# Substitutions in a minibinder against a bacterial coiled coil domain-containing protein

The target is a bacterial coiled coil domain-containing protein, or possibly one domain of it.

Target sequence: MDKRTEFVEKLSAQMVEWDVQIEQLRDKAEASSAEEKFDYAQTIDALQLKRDQAAKKLQGIAMASEDEWKDMKDGAEQIWSEVKTFFRETIVKTQ

Starting binder sequence: SKEMEARITQGAVEALPIAREIGGEEGIQAIKEYFREFSADFTEDEKALAREYFQIALRKLLQ

Backbone model:
Amino acid sequence: MDKRTEFVEKLSAQMVEWDVQIEQLRDKAEASSAEEKFDYAQTIDALQLKRDQAAKKLQGIAMASEDEWKDMKDGAEQIWSEVKTFFRETIVKTQ
Amino acid sequence: SKEMEARITQGAVEALPIAREIGGEEGIQAIKEYFREFSADFTEDEKALAREYFQIALRKLLQ
Repeated sequence: MDKRTEFVEKLSAQMVEWDVQIEQLRDKAEASSAEEKFDYAQTIDALQLKRDQAAKKLQGIAMASEDEWKDMKDGAEQIWSEVKTFFRETIVKTQ
Repeated sequence: SKEMEARITQGAVEALPIAREIGGEEGIQAIKEYFREFSADFTEDEKALAREYFQIALRKLLQ
């Protein structure tokens, strides 16, 4: 497996974890009051936006030339670090 | 239905940041106008549910 494929698969696995966390919040929202459902929906929108921004970056890497993707790698790692922190802090604050 | 409630919740949630960007009395009116447009062809039960969620959005705007 080449280096780009390994990188993309590593980052994709993290995105799967974020998707699971979002679905857990959707499940909690179903059992909650209207006020709580509103708050969960706001939280889910914020998480989804970050997850979708990461997905666009990853797609760009997968489609880039060999030289371009290597130049994008450090920026992608920075974005993943920021999104991971956002998910962690947002999930803690919601619970 | 769960699908209708989810759509209503999302509509009300999306109205809030738009109204905050507008600000003031105009932001309040924007939520009310969007509710009228969003719910124009709803049944009475659906409209009552939408009103509940849009009133939540309005309360959060005024905080």

Every structure and outcome described here is computed, and none rests on a binding measurement.

Design 1. The starting binder, which is the first incumbent, changes glutamate 5 to aspartate, glutamine 10 to methionine, leucine 16 to glycine and glutamate 52 to methionine. Predicted binding is greatly reduced. The original residues meet the target's Lys37, Asp45, Phe38 and Ala34, respectively, all in a helical stretch. The variant has no reliable placement, but losing Gln10's hydrogen bond and Leu16's nonpolar bulk may contribute.

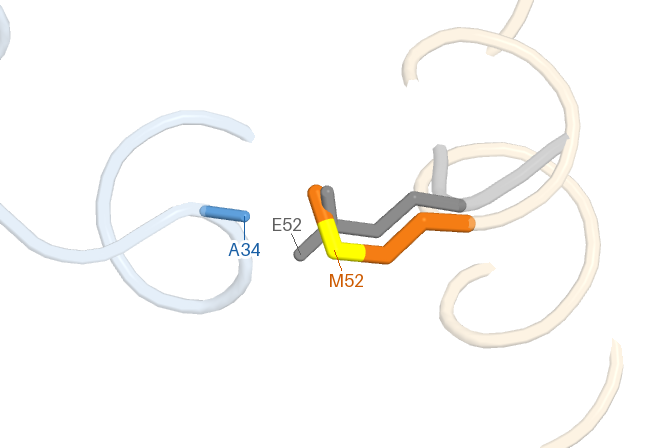
Glutamate 52 to methionine near target Ala34, overlaid on the earlier pose, with the old side chain gray, the new orange and the target blue. Dashes in these pictures mark polar contacts in a single prediction; the text follows the consensus of the predictions, so the two can differ.

Design 2. Changing glutamate 5 to serine, tyrosine 53 to glutamine, arginine 59 to glutamate and lysine 60 to asparagine makes the modelled interaction much weaker. In the incumbent's third helix, Arg59 forms a salt bridge with target Glu35, and Lys60 with target Glu35 and Asp39. The new contacts are uncertain, but replacing positive charges with an acid and an amide probably suits this acidic patch poorly.

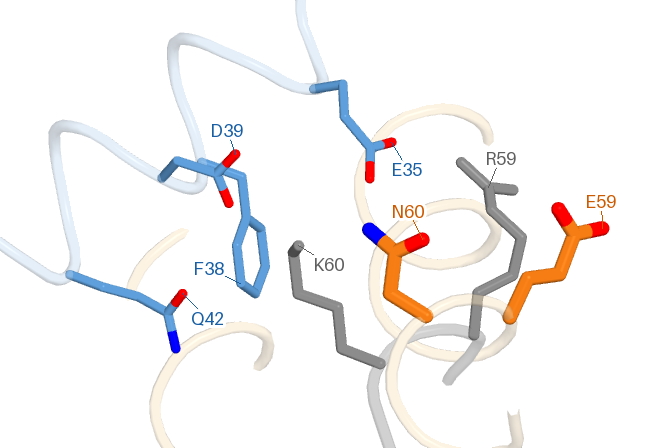
Lysine 60 to asparagine and arginine 59 to glutamate, overlaid near target Glu35 and Asp39.

Design 3. With leucine 16 to methionine and lysine 60 to arginine, the design is predicted to bind worse. Both original side chains rest against target Phe38. The replacements preserve nonpolar character and positive charge, respectively, so shape may matter here, although no dependable complex shows how.

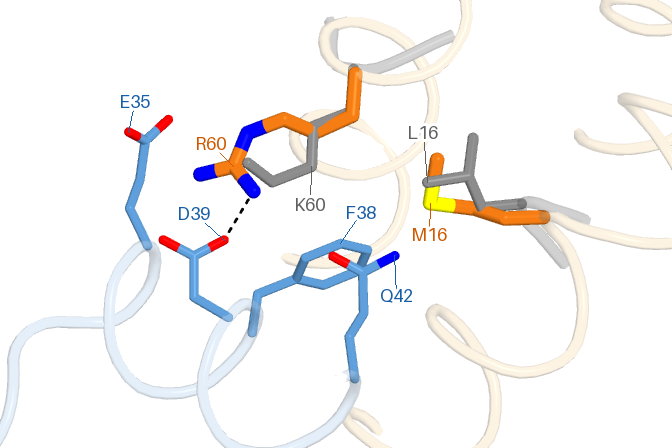
Lysine 60 to arginine and leucine 16 to methionine, near target Glu35, Phe38 and Asp39.

Design 4. The substitutions are glutamate 5 to histidine, alanine 12 to proline, leucine 16 to tyrosine and alanine 57 to glutamine. Predicted affinity is far lower. The incumbent's Ala12, Leu16 and Ala57 gather around target Phe38. The variant cannot be placed reliably; larger residues could crowd the ring, and proline could distort the first helix.

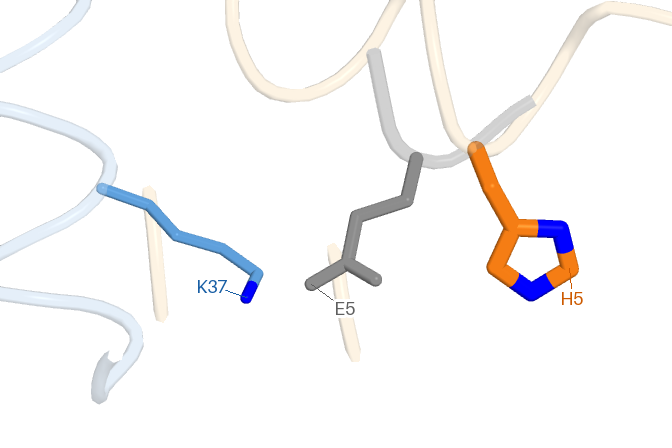
Glutamate 5 to histidine, superimposed on the earlier pose beside target Lys37.

Design 5. Changing glutamate 52 to glutamine and lysine 60 to histidine leaves predicted binding essentially unchanged. Binder Gln52 still touches target Ala34. His60 gives up the lysine's salt bridges but stays against target Phe38 and hydrogen-bonds to Asp39, which may compensate. The starting binder remains the incumbent.

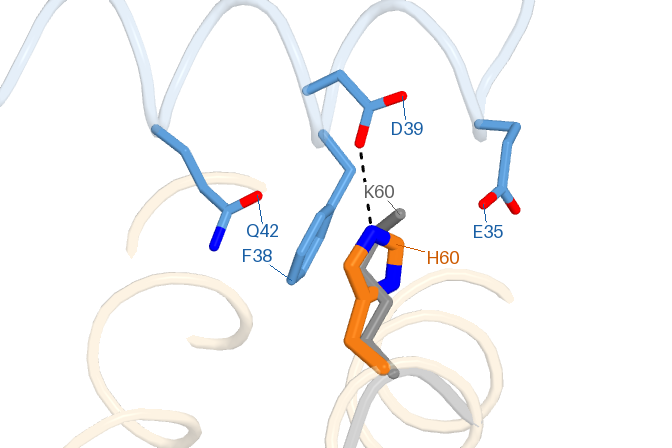
Lysine 60 to histidine, with target Glu35, Phe38 and Asp39.

Design 6. Glutamate 52 to arginine, isoleucine 56 to leucine, arginine 59 to isoleucine and lysine 60 to serine together have a strongly negative predicted effect. The incumbent's Ile56 lies across target Ala34, Glu35 and Phe38. The new arrangement is unresolved, but this packing may suffer, and the binder again loses its positive partners for target Glu35 and Asp39.

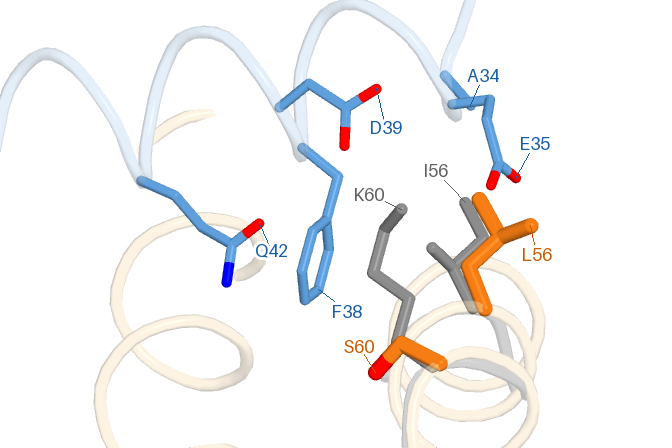
Isoleucine 56 to leucine and lysine 60 to serine, overlaid near target Ala34, Glu35, Phe38 and Asp39.

Design 7. This design combines threonine 9 to isoleucine, valine 13 to leucine, arginine 36 to glutamate and serine 39 to threonine. It is predicted to bind much worse. Val13, in the incumbent's first helix, nestles against target Phe38, Ala41 and Gln42, while binder positions 36 and 39, in the second helix, make no lasting target contact. Leucine branches farther from the backbone and may fit poorly, though no trustworthy pose confirms this.

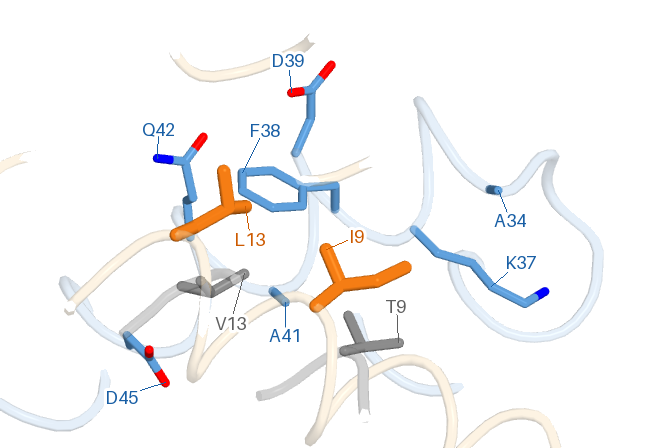
Valine 13 to leucine and threonine 9 to isoleucine, overlaid near target Lys37, Phe38, Ala41 and Gln42.

Design 8. With valine 13 to isoleucine and proline 17 to alanine, the modelled interaction gets stronger. Ile13 meets the same target residues, Phe38, Ala41 and Gln42, keeping valine's branch near the backbone while adding a carbon that may improve the fit. Position 17 has no persistent target contact before or after, but alanine could steady the first helix. Either substitution may be responsible, and both pass into the new incumbent.

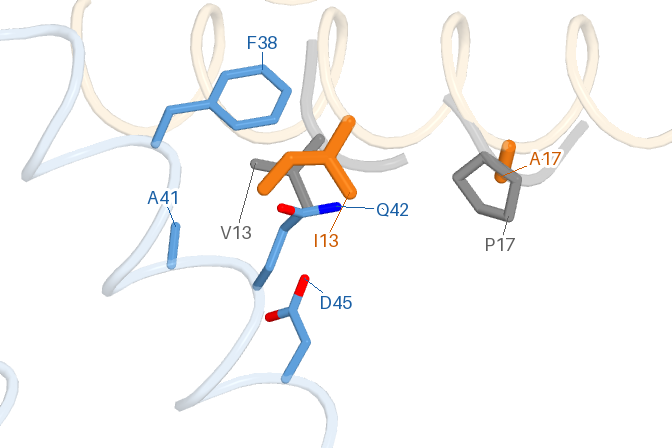
Valine 13 to isoleucine and proline 17 to alanine, with target Phe38, Ala41 and Gln42.

Design 9. The binder changes lysine 2 to tyrosine, alanine 12 to proline, arginine 20 to valine and glutamate 52 to threonine. Predicted binding is sharply reduced. The incumbent's Lys2 pairs with target Glu30 through a charge that tyrosine lacks. The variant's contacts are unknown, but proline may again disrupt the helix facing target Phe38.

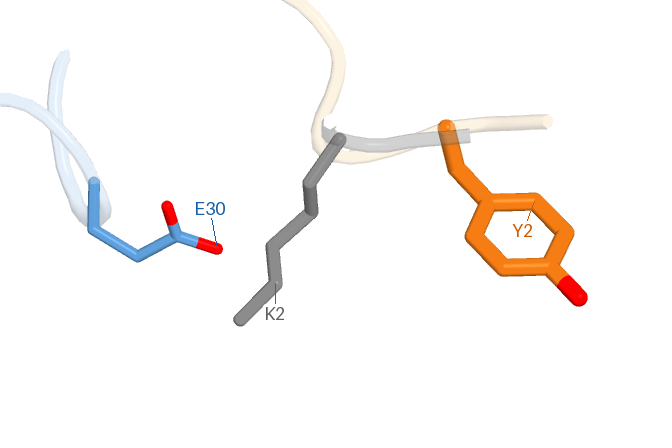
Lysine 2 to tyrosine, superimposed on the earlier pose beside target Glu30.

Design 10. Lysine 2 to alanine, isoleucine 13 to methionine, alanine 57 to valine and lysine 60 to tyrosine give much lower predicted affinity. Removing the lysines forfeits their salt bridges to target Glu30, Glu35 and Asp39. Binder positions 13, 57 and 60 all border target Phe38, so crowding is also plausible, although the new geometry is doubtful.

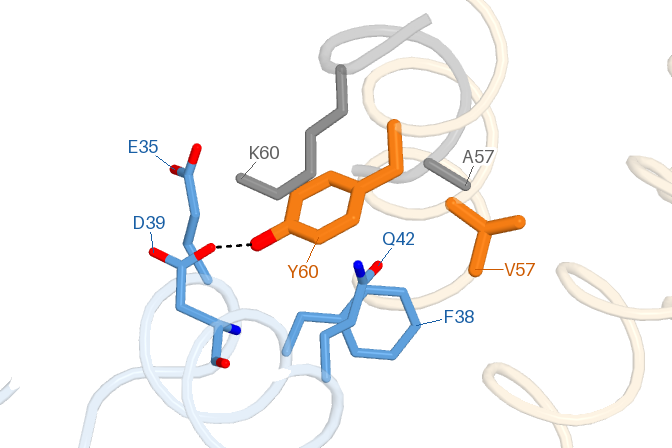
Lysine 60 to tyrosine and alanine 57 to valine, near target Glu35, Phe38 and Asp39.

Design 11. The substitutions are glutamate 5 to aspartate, isoleucine 13 to leucine, arginine 20 to glycine and tyrosine 53 to phenylalanine. Their predicted effect is strongly negative. The incumbent's Glu5 and Tyr53 lie against target Lys37, while Arg20 only grazes target Gln42. No clear complex emerges. Aspartate's shorter reach, leucine's different branching and glycine's flexibility are all possible causes.

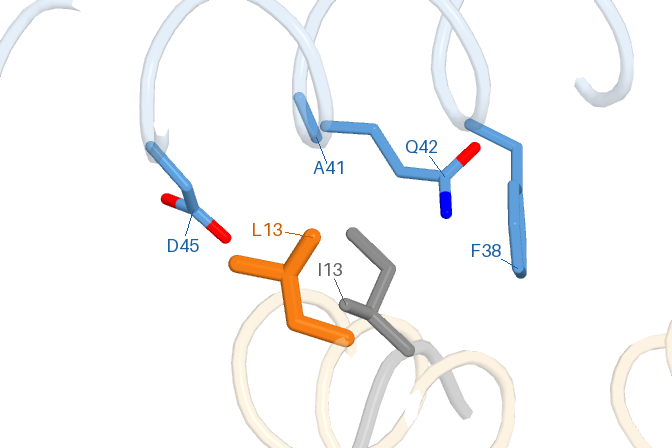
Isoleucine 13 to leucine, overlaid near target Phe38, Ala41 and Gln42.

Design 12. Pairing threonine 9 to isoleucine with arginine 51 to glutamate makes the modelled interaction far weaker. Binder Thr9 only brushes target Lys37, Phe38 and Ala41, and Arg51, in the third helix, has no regular target partner. The variant lacks a reliable pose, and the contacts do not explain the loss.

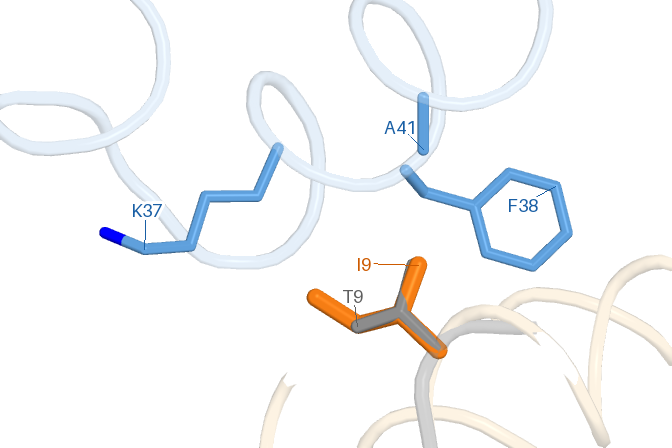
Threonine 9 to isoleucine, overlaid near target Lys37, Phe38 and Ala41.

Design 13. Here threonine 9 to isoleucine comes with glycine 11 to alanine, phenylalanine 35 to glutamate and glutamine 55 to glutamate. Predicted binding is improved. Where threonine made glancing contact, Ile9 settles against target Lys37, whose long hydrocarbon stem suits a nonpolar neighbor. Binder positions 11, 35 and 55 stay outside the interface, though alanine may stabilize the first helix. All four substitutions enter the incumbent. Ile9 also appears in designs 7 and 12, so it cannot be credited alone.

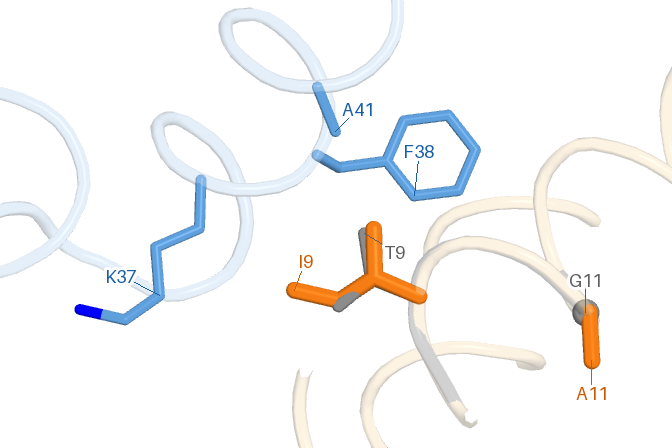
Threonine 9 to isoleucine and glycine 11 to alanine, with target Lys37, Phe38 and Ala41.

Design 14. After glutamate 5 to isoleucine, glutamine 10 to methionine, isoleucine 13 to valine and glutamate 52 to serine, predicted affinity is far lower. Binder positions 5 and 52 lose their hold on target Lys37 and Ala34, respectively. Met10 touches target Asp45 without glutamine's hydrogen bond, and Val13 keeps target Phe38 and Gln42 but loses Ala41. These separate losses probably add up.

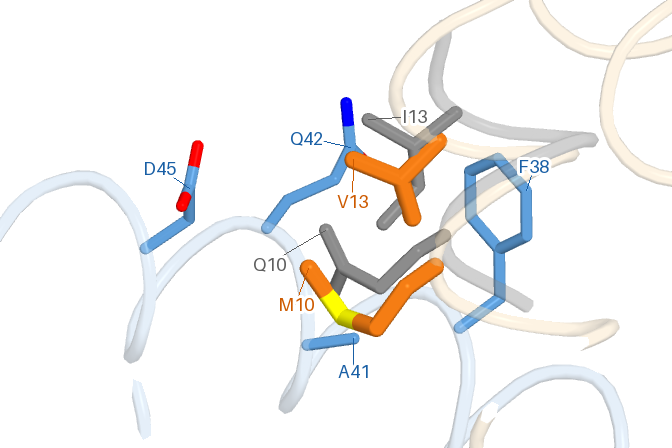
Isoleucine 13 to valine and glutamine 10 to methionine, near target Phe38, Ala41, Gln42 and Asp45.

Design 15. With glutamine 10 to arginine, alanine 12 to isoleucine, isoleucine 56 to asparagine and lysine 60 to tyrosine, the design is predicted to bind much worse. The incumbent's Ala12, Ile56 and Lys60 all help enclose target Phe38. Extra bulk at 12, polarity at 56 and lost charge at 60 could each be costly, but the new contacts cannot be established.

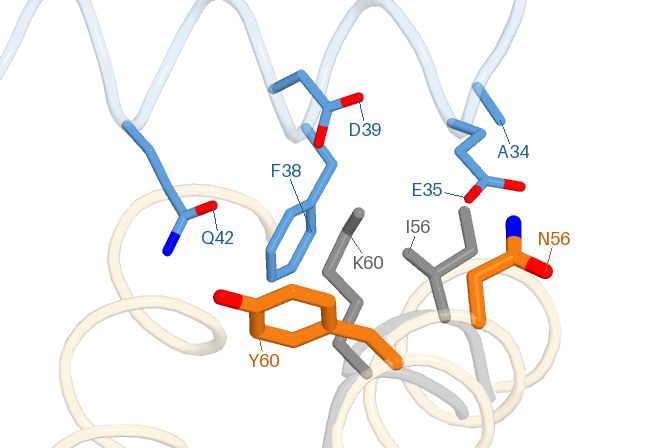
Lysine 60 to tyrosine and isoleucine 56 to asparagine, overlaid near target Glu35, Phe38 and Asp39.

Design 16. Changing leucine 16 to glycine and tyrosine 53 to glutamate greatly reduces predicted binding. In the incumbent, Leu16 covers part of target Phe38, and Tyr53 lies along target Ala34 and Lys37. The variant's placement is uncertain, but both substitutions remove nonpolar surface that probably supports the interface.

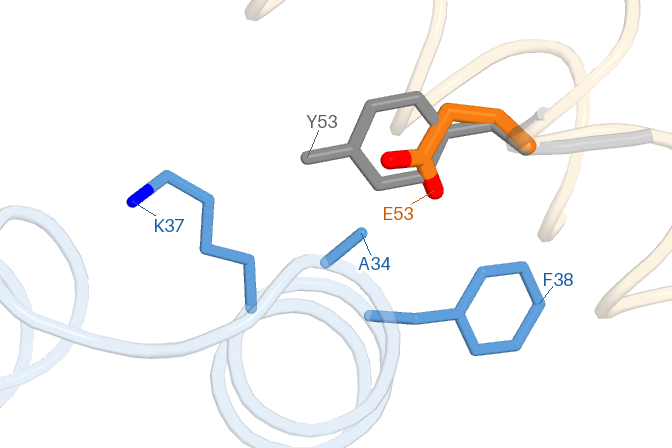
Tyrosine 53 to glutamate, overlaid near target Ala34, Lys37 and Phe38.

Design 17. Tyrosine 53 to phenylalanine and arginine 59 to lysine leave predicted affinity about level. Phe53 retains contact with target Ala34 and Lys37, and Lys59 keeps the salt bridge to target Glu35, suggesting that the ring and the charge are what matter. Target Lys37 gains a salt bridge with binder Glu5 but loses its packing with Ile9. Neither substitution is kept.

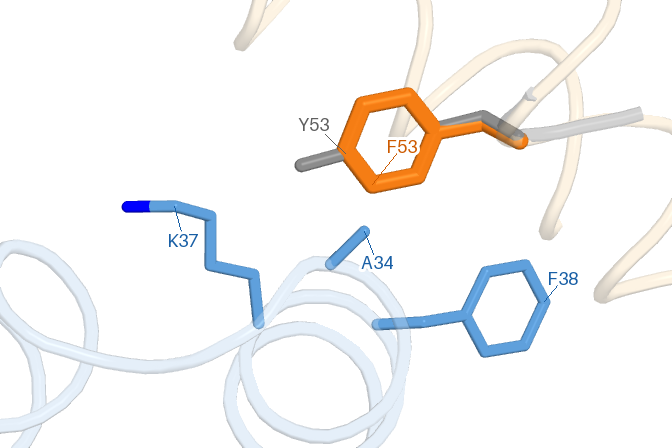
Tyrosine 53 to phenylalanine, with target Ala34, Lys37 and Phe38.

Design 18. When isoleucine 9 to phenylalanine accompanies tyrosine 53 to phenylalanine, the modelled interaction gets much weaker. Both original residues touch target Lys37. Because Phe53 is tolerated in design 17, suspicion falls on Phe9, whose ring may be too large for the space, though the pose is too uncertain to show this.

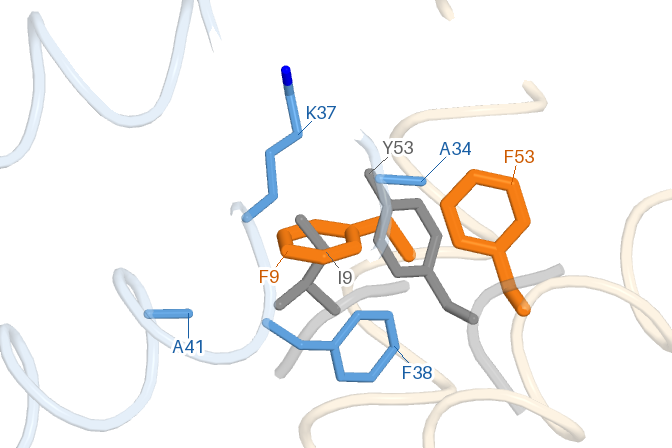
Isoleucine 9 to phenylalanine and tyrosine 53 to phenylalanine, near target Ala34, Lys37 and Phe38.

Design 19. The binder changes glutamate 5 to aspartate, alanine 12 to leucine, isoleucine 13 to leucine and arginine 59 to lysine. The predicted effect is strongly negative. Ala12 and Ile13 adjoin target Phe38 in the incumbent, and leucines may spoil that fit, although no dependable structure results. Every design containing Asp5 or Leu13 fares far worse, but neither is tested alone.

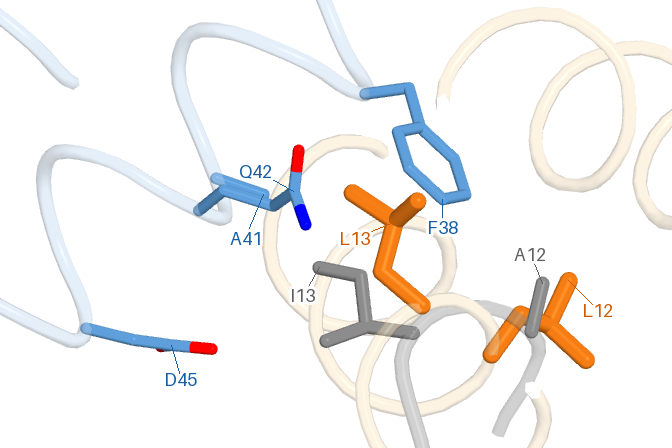
Isoleucine 13 to leucine and alanine 12 to leucine, overlaid near target Phe38, Ala41 and Gln42.

The best overall is design 13, which is predicted to bind far better than the starting binder and has a confidently modelled interface. It inherits Ile13 and Ala17 from design 8 and adds its own Ile9, Ala11, Glu35 and Glu55.

Final binder sequence: SKEMEARIIQAAIEALAIAREIGGEEGIQAIKEYEREFSADFTEDEKALAREYFEIALRKLLQ

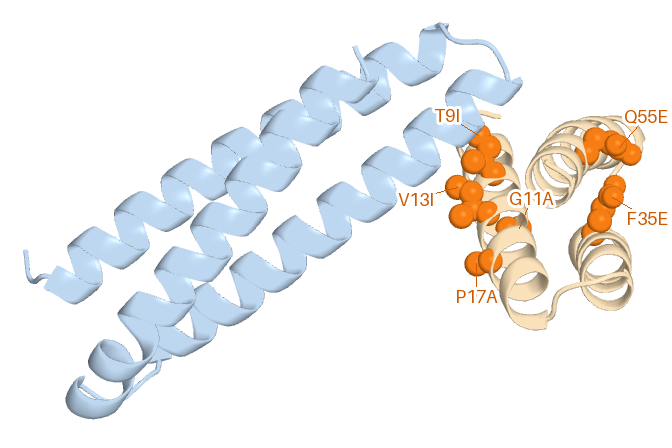
The final complex, with the target pale blue, the binder pale orange and side chains that differ from the start as orange spheres.

The predictions favor a binder whose first and third helices enclose target Phe38, using small alanines at 12 and 57 and the larger aliphatic residues Ile13, Leu16 and Ile56. Beside this core, Glu5, Ile9 and an aromatic ring at 53 meet target Lys37, while glutamate or glutamine at 52 meets target Ala34. The target's acids are best matched by positive charges or hydrogen-bond donors: binder Lys2 for Glu30, arginine or lysine at 59 for Glu35, lysine or histidine at 60 for Asp39, and Gln10 for Asp45.

Because the substitutions come in groups, the cautions are inferences. The predictions favor avoiding proline or glycine within the first helix, extra bulk at 12 and 57, leucine at 13, phenylalanine at 9, aspartate at 5, and the loss of both positive charges at 59 and 60.